# Side-chain changes in a minibinder against a bacterial cupin type-2 domain-containing protein

Target sequence: MKTITTLLLSLFSLLVYSQEFVGEFNKVRPDSAFENIHIHQISTNPNSTTFAIWVKNKVKIHKHVNHVEHIYITQGEGRFQLGSTTYHIEPGDLIIVPEDTWHGVSVTSDVPLRVISIQTPEFNGIDRIFKD

Starting binder sequence: QLTRRERANRLLREIYELVEDAKAKFGMSISNLPPEIQEAIELAQALTLRAEDKDEGFSEDDLRELRSIIRRLRRKIRRIRRNLRRAQ

Structure prediction before any mutation:
Amino acid sequence: MKTITTLLLSLFSLLVYSQEFVGEFNKVRPDSAFENIHIHQISTNPNSTTFAIWVKNKVKIHKHVNHVEHIYITQGEGRFQLGSTTYHIEPGDLIIVPEDTWHGVSVTSDVPLRVISIQTPEFNGIDRIFKD
Amino acid sequence: QLTRRERANRLLREIYELVEDAKAKFGMSISNLPPEIQEAIELAQALTLRAEDKDEGFSEDDLRELRSIIRRLRRKIRRIRRNLRRAQ
């Protein structure tokens, strides 16, 4: 939750750089309708960028050449490809995607997959290379 | 002859490198970059997400837009560099 200008005046003494209290993640909802993938940036700074991501169908195989991605599953099920291995994933699973590692997911549940994604270092969405 | 996907990958890589160069010159985080650079990044991300949702991936129009983003980034970075030299 980002503070707004008016609210900041009442809470100014508590504000710290990039500090945010997010609260119950299971209550976070996409802010618009979407066909397949919705990405909401929660926080960013030079060391990391945190997203909430919803997926209805799939994420095509890609890699991040210069980022490590931590993915925590909070809702839904799927088959996650990590390098040459495919894993069944479900809520509570944690995936660590090393730099320069092919990965993607196919959703198998009726509800969308919902994940917390943390990229290190700061991620702008551009460090992506798509496979065939 | 390169496929559209291969051409898109090259263009995305170039955008990534330009943004990293700008971060090194002007600030440590994306939110500290000039608004025009942030807008170019957002457009590139939106194009990439749209292409990811389509079986055909990146279109020729998408590639033209990615090339336009590169030109915008290069112009803005050059302008900022020029202004810094003048201030010294």
């Amino acid at each position: 939750m980002k503070t707004i200008t008016t609210l900041l005046l009442s809470l100014f003494s508590l504000l710290v750089y990039s500090q945010e209290f997010v609260g119950e993640f299971n209550k976070v909802r996409p802010d618009s309708a979407f066909e397949n993938i919705h990405i909401h940036q929660i926080s960013t700074n030079p060391n990391s960028t945190t997203f909430a991501i919803w997926v209805k169908n799939k994420v095509k195989i890609h890699k991040h050449v210069n980022h490590v991605e931590h993915i925590y599953i909070t809702q839904g099920e799927g088959r996650f490809q990590l390098g040459s291995t495919t894993y069944h994933i479900e809520p509570g699973d944690l995936i660590i995607v090393p730099e320069d590692t092919w990965h993607g997911v196919s959703v198998t549940s009726d509800v969308p997959l919902r994940v917390i994604s943390i990229q290190t270092p700061e991620f702008n969405g551009i460090d992506r290379i798509f496979k065939d | 002859q390169l496929t559209r996907r291969e051409r898109a990958n090259r263009l995305l890589r170039e955008i990534y490198e330009l943004v990293e160069d700008a971060k090194a010159k002007f600030g440590m985080s994306i939110s500290n970059l000039p608004p025009e650079i942030q807008e170019a990044i957002e457009l590139a991300q939106a194009l990439t997400l749209r292409a990811e949702d389509k079986d055909e991936g990146f279109s020729e129009d998408d590639l033209r837009e990615l090339r336009s983003i590169i030109r915008r980034l290069r112009r803005k970075i050059r302008r900022i560099r020029r202004n810094l030299r003048r201030a010294q």

All structures and effects on binding described here are computed predictions, not measurements.

## 1. E52L and E56D

The first design makes the binder changes E52L and E56D, ranks better than the start and becomes the current lead. In helix 2, E52 forms a salt bridge with target R128. L52 gives this up and nestles among target V59, H62, R128 and F130, while binder T48 gains hydrogen bonds to target G125 and R128. Loop position 56 stays off the interface, so added nonpolar contact at 52 is the likelier cause.

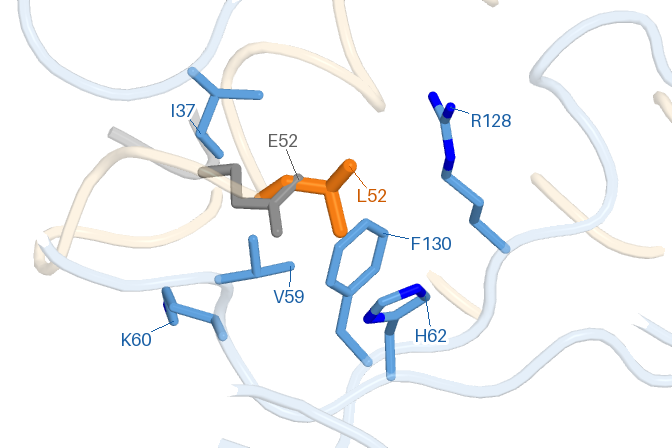
E52L beside target V59, H62, R128 and F130, with the old side chain gray, the new one orange and target residues blue. Dashes in these pictures mark polar contacts in a single prediction; the text counts only contacts that most of the models share.

## 2. A51L and L52K

With A51L and L52K, predicted binding is much weaker, and the current lead stays. L51 still meets target F130, but K52 loses target V59 and H62 and places a positive charge near target R128. Repulsion plausibly contributes, although the larger residue at 51 may also matter.

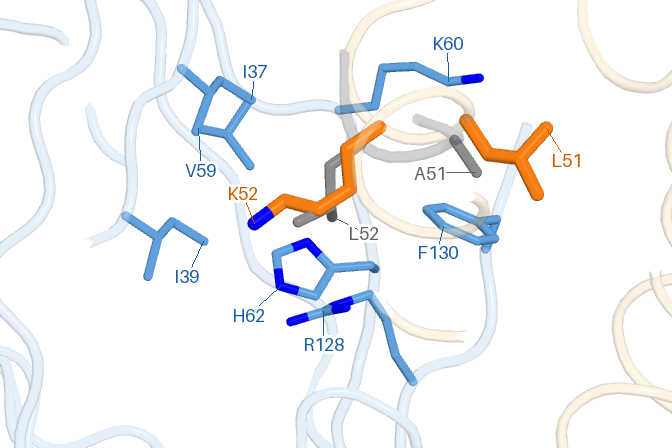
L52K and A51L near target V59, H62, R128 and F130.

## 3. R13Y and A51F

Combining R13Y with A51F has a negative predicted effect, so neither is kept. In helix 1, tyrosine preserves the arginine's contact with target V65 and hydrogen bond to N66, but loses I129 and the salt bridge to D127. F51 adds contact with target K60. The missing charge pair is a reasonable explanation, though not an isolated one.

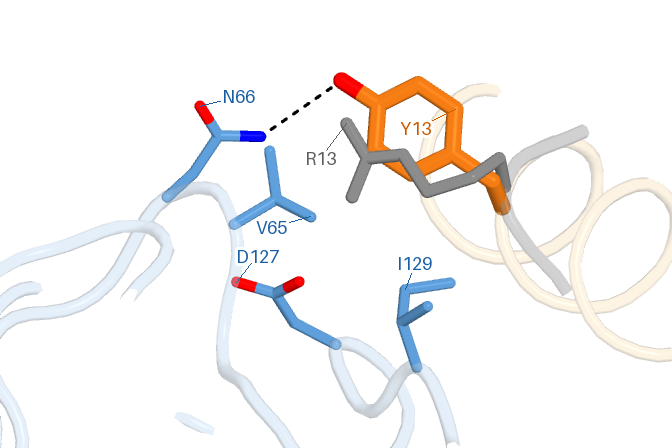
R13Y with target V65, N66, D127 and I129.

## 4. L12F, R13K and A51S

The design carrying L12F, R13K and A51S ranks far worse and is dropped. F12 and S51 both remain against target F130, whereas K13 makes none of the arginine's contacts with target V65, N66, D127 and I129. Positive charge alone seems insufficient here: lysine lacks arginine's broad, hydrogen-bonding guanidinium group. The other changes may share the cost.

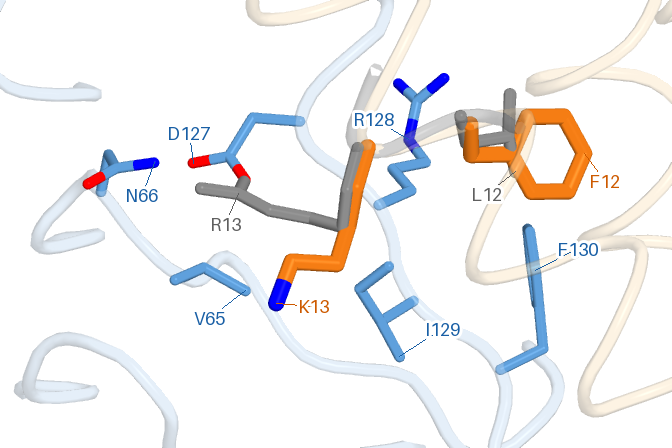
R13K and L12F near target V65, N66, D127, I129 and F130.

## 5. S29N, T48S and A51V

Predicted binding is stronger with S29N, T48S and A51V, and all three enter the current lead. Loop residue N29 only grazes the target. In helix 2, S48 keeps the hydrogen bond to target R128 but sheds threonine's other contacts, and V51 stays against target F130. Binder L52 now reaches target I37, and binder D53 gains backbone hydrogen bonds with target N36 and I37. The helix may seat better, though no single change can be credited.

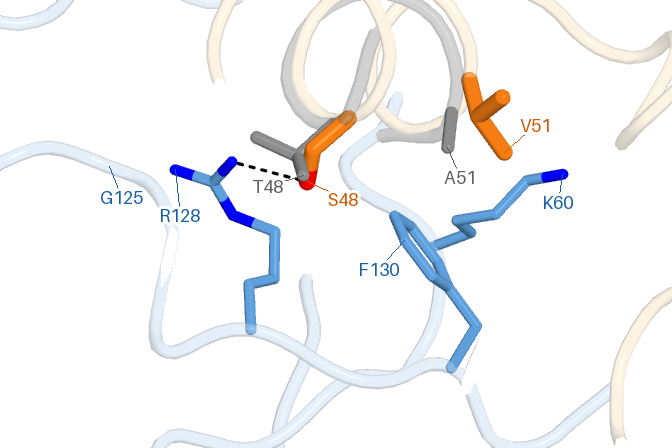
T48S and A51V with target G125, R128 and F130.

## 6. I15V and I41V

Shortening two isoleucines, I15V and I41V, leaves the ranking about level and the current lead in place. Position 15 still brushes target I126, and V41 retains target N124 and I126. Neither site appears to need the extra carbon.

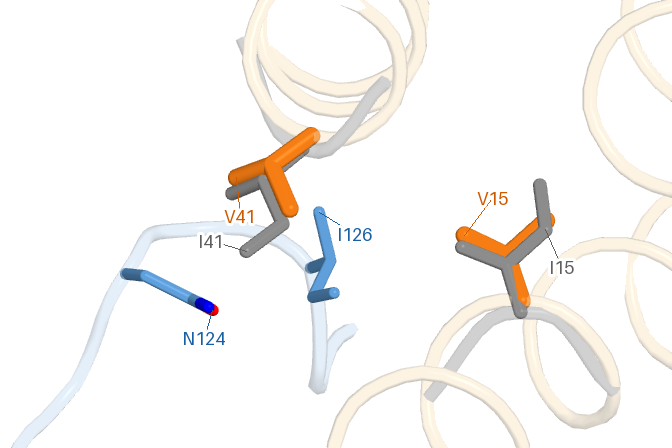
I41V and I15V beside target N124 and I126.

## 7. N9I and S48D

The predicted effect of N9I with S48D is strongly negative, and both are discarded. Isoleucine cannot reproduce the side-chain hydrogen bond from N9 to the backbone of target F130, and contact with target I129 also goes. Nearby, binder R5 loses its hold on target K131. D48 forms a salt bridge with target R128, but this either fails to compensate or carries its own cost, since partly burying a charge is unfavorable.

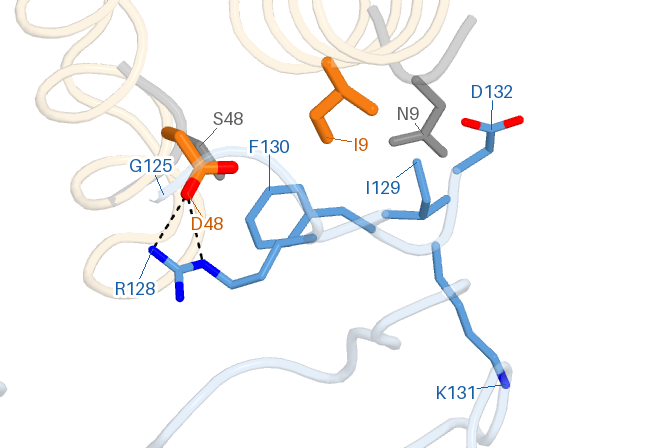
S48D and N9I near target R128, I129, F130 and K131.

## 8. R5T and N32Q

R5T and N32Q produce no clear shift in predicted binding and are not adopted. T5 loses the arginine's hydrogen bonds to the backbone of target F130 and K131, but both it and binder T3 bond to target D132, perhaps offsetting the loss. Loop position 32 has no lasting contact either way.

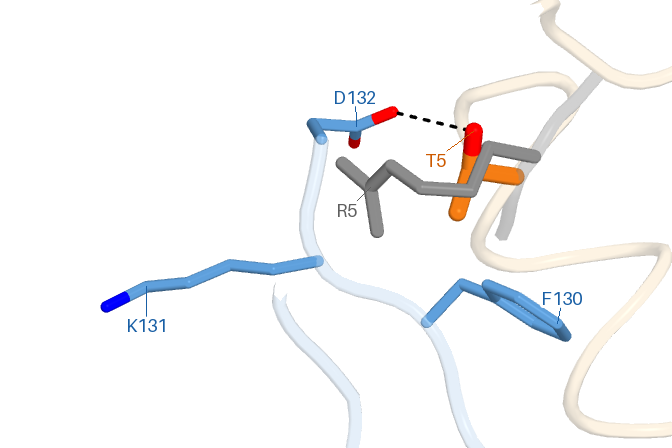
R5T with target F130, K131 and D132.

## 9. L12W and L52F

Introducing the aromatic pair L12W and L52F gives a design that ranks far worse than the current lead, which stands. W12 leans on target F130, and F52 keeps all of the leucine's partners while adding target K60. However, binder D53 loses its hydrogen bonds to target N36 and I37. The bulkier rings may displace the end of helix 2.

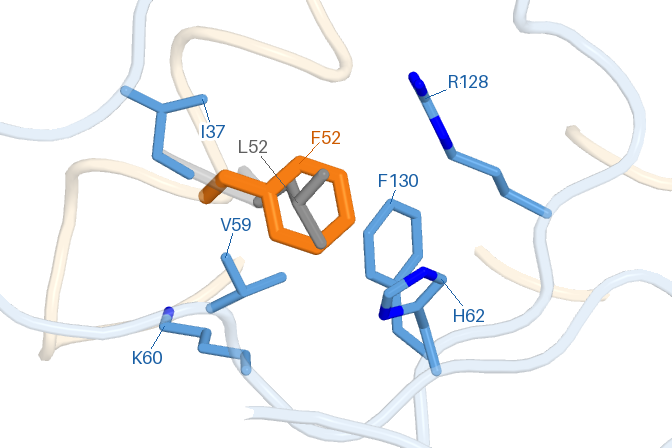
L52F among target I37, V59, K60, H62, R128 and F130.

## 10. I30Q and Q45A

I30Q with Q45A has a positive predicted effect, and this design becomes the current lead. In the loop, Q30 keeps the isoleucine's contacts with target E122 and N124 and adds a hydrogen bond to N124. In helix 2, A45 lies against target G125, as glutamine did. An amide suits the polar patch at 30, and a methyl group may fit more easily against glycine; either could account for the gain.

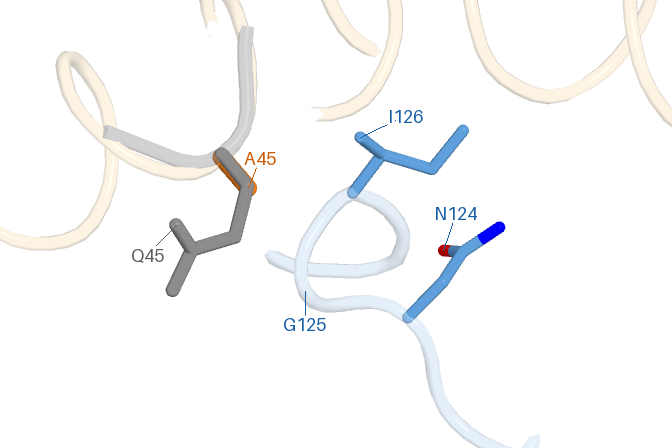
Q45A beside target N124, G125 and I126.

## 11. E17N and L49F

After E17N and L49F the design ranks about the same, so the current lead is unchanged. Position 17 does not engage the target. F49 extends the leucine's contact with target I39 to I37, but this broader coverage of the strands brings no evident benefit.

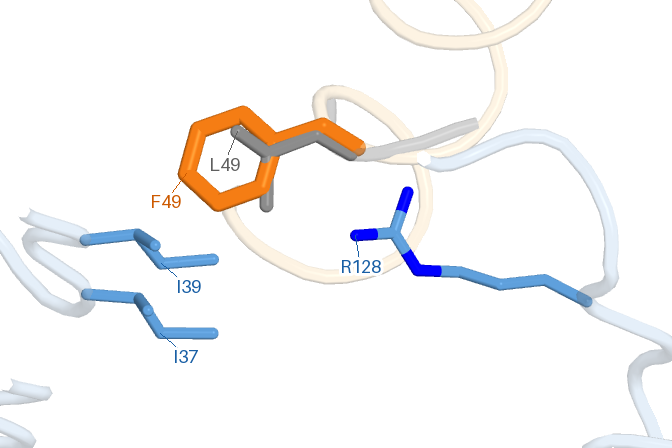
L49F with target I37, I39 and R128.

## 12. N9W, Q30W and K54D

Together, N9W, Q30W and K54D make predicted binding much weaker and are set aside. W9 bonds to target D132 in place of the F130 backbone, and binder R5 loses its own bond to F130. W30 stays against target E122 and N124 without the glutamine's hydrogen bond, while position 54 remains marginal. As in design 7, replacing N9 accompanies a large decline, suggesting that its small amide matters.

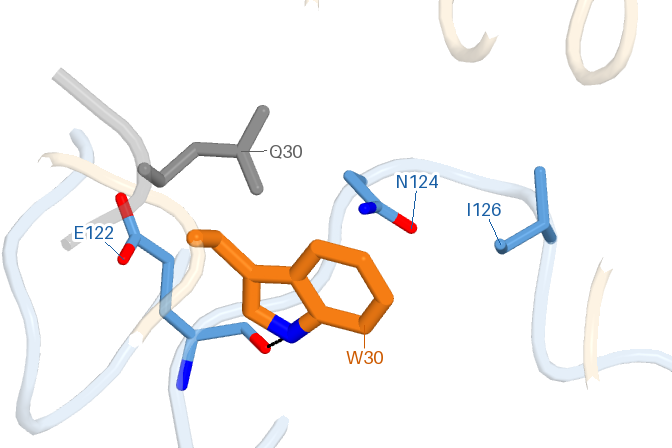
Q30W beside target E122, N124 and I126.

## 13. Y16F and L49A

The predicted effect of Y16F and L49A is neutral, and neither is carried forward. F16 covers target N66, I126 and D127 just as tyrosine does, so the hydroxyl appears dispensable. A49 loses target I39 without an apparent penalty, implying that this contact contributes little.

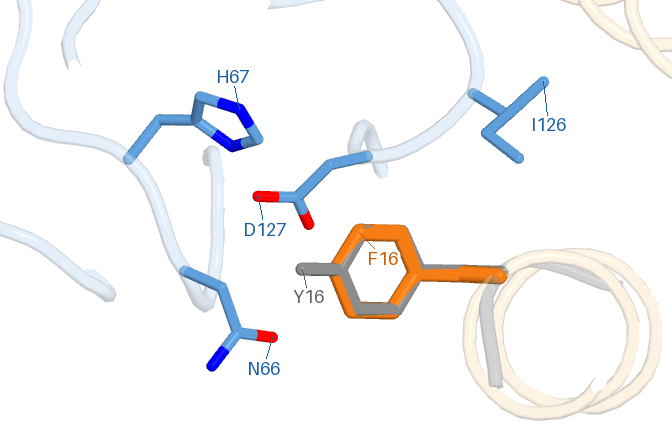
Y16F with target N66, H67, I126 and D127.

## 14. E6Q and L49F

Pairing E6Q with L49F leaves predicted binding essentially unchanged, and the current lead holds. Position 6 in helix 1 has no persistent target partner with either side chain. F49 again spans target I37 and I39, to no clear advantage.

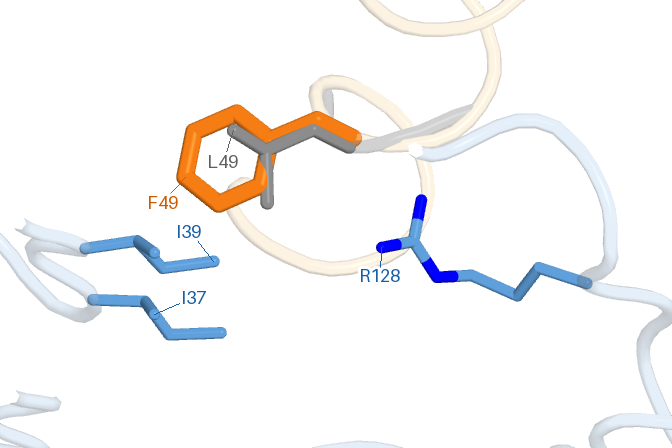
L49F next to target I37 and I39.

## 15. R5T and L49F

A design with R5T and L49F ranks level with the current lead and does not replace it. T5 touches target F130 and D132 without the arginine's backbone hydrogen bonds, binder T3 again bonds to D132, and F49 adds target I37. Changes that were tolerated in other pairings are also tolerated together.

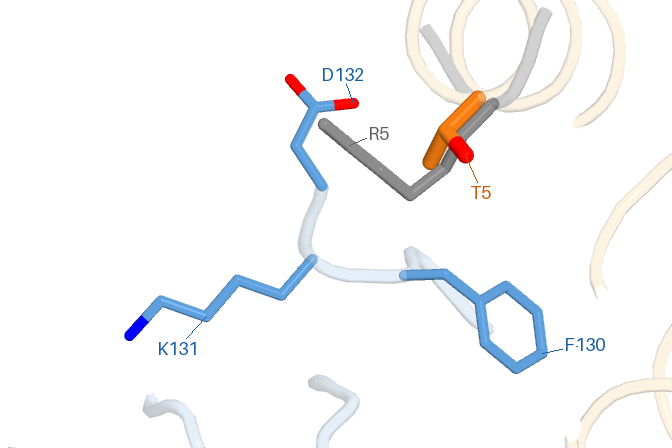
R5T near target F130, K131 and D132.

## 16. Y16T and I41L

Predicted binding is weaker with Y16T and I41L, which are not retained. T16 loses target N66 and only skims I126 and D127, while L41 keeps target I126 but loses N124. Binder R13 also loses its hydrogen bond to target N66. Since phenylalanine is tolerated at 16, the ring probably provides useful coverage, though the altered branching at 41 may contribute.

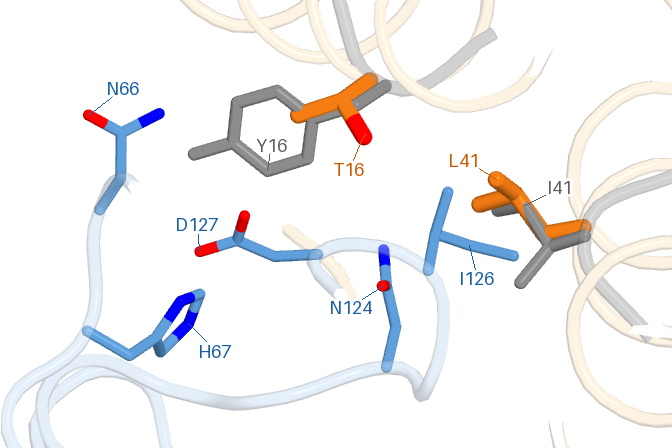
Y16T and I41L with target N66, N124, I126 and D127.

## 17. R5Y and L52T

R5Y with L52T makes little difference to the ranking, and the current lead remains. Y5 hydrogen-bonds to target K60 and touches F130 and D132. T52 gives up the leucine's nonpolar contacts, making only a backbone hydrogen bond with target K60, while binder S48 gains contact with target G125, R128 and F130. These gains may compensate, so leucine is evidently not the only workable residue at 52.

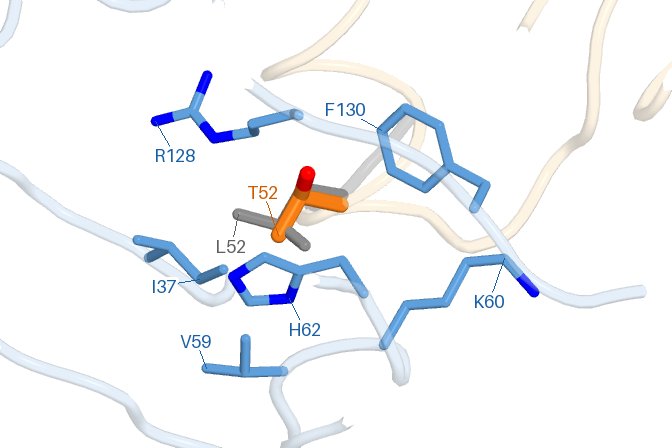
L52T among target I37, V59, K60, H62, R128 and F130.

## 18. R5T, R7Q and L49F

The combination R5T, R7Q and L49F has a negligible predicted effect and is not taken up. T5 and F49 meet the same target residues as in design 15, and position 7 stays clear of the target. Binder A45 and S48 gain hydrogen bonds to target R128 and G125, respectively; the contacts do not explain why this yields no improvement.

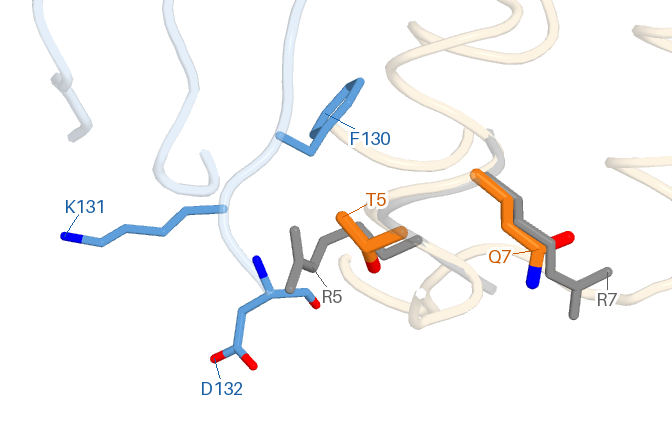
R5T and R7Q near target F130, K131 and D132.

## 19. L12K and D53E

With L12K and D53E, the design ranks far worse, and both changes are dropped. K12 bonds to the backbone of target R128, but neighboring binder R13 loses target V65, N66 and its salt bridge with D127. The longer E53 loses the hydrogen bond to the backbone of target I37. Either disruption could be responsible.

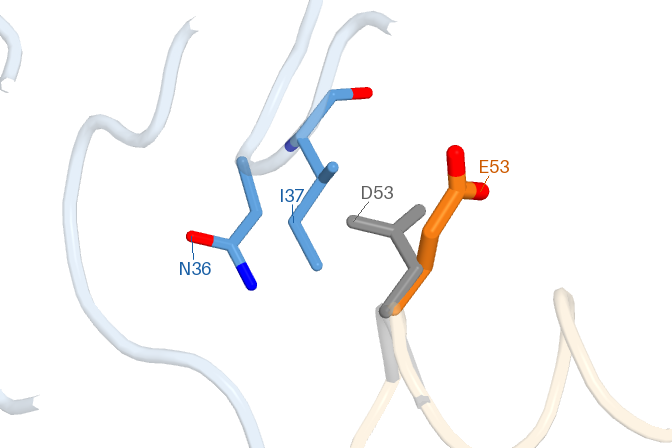
D53E beside target N36 and I37.

## The final design

The best design overall is design 10, which carries S29N, I30Q, Q45A, T48S, A51V, E52L and E56D. It ranks far better than the start, and its interface is predicted with confidence.

Final binder sequence: QLTRRERANRLLREIYELVEDAKAKFGMNQSNLPPEIQEAIELAAALSLRVLDKDDGFSEDDLRELRSIIRRLRRKIRRIRRNLRRAQ

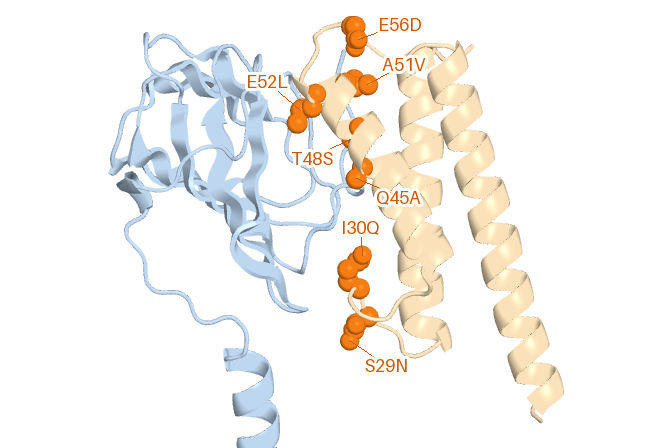
The final complex, with the target pale blue, the binder pale orange and side chains that differ from the start as orange spheres.

## What the predictions favor

Because changes come in groups, the preferences at individual positions are inferences. On binder helix 1, the predictions favor asparagine at 9 to bond with the backbone of target F130, arginine at 13 to reach target N66 and D127, and an aromatic ring at 16 over target I126 and D127. Leucine at 12 is best left alone, as every design with an aromatic residue or lysine there ranks far worse. In the loop, glutamine at 30 suits target N124.

On binder helix 2, they favor compact residues: isoleucine or valine at 41 against target N124 and I126, alanine at 45 against G125, serine at 48 bonding to R128, and valine at 51 against F130. Position 52 suits a modest, uncharged side chain, with leucine favored and threonine tolerated alongside R5Y. Aspartate at 53 ties the helix end to target N36 and I37.

Binder positions 5 and 49 tolerate varied side chains despite touching the target. The changes to avoid are new charges at 48 or 52, bulky residues at 51 or 52, and any that disturb the hydrogen bonds of binder N9, R13 or D53.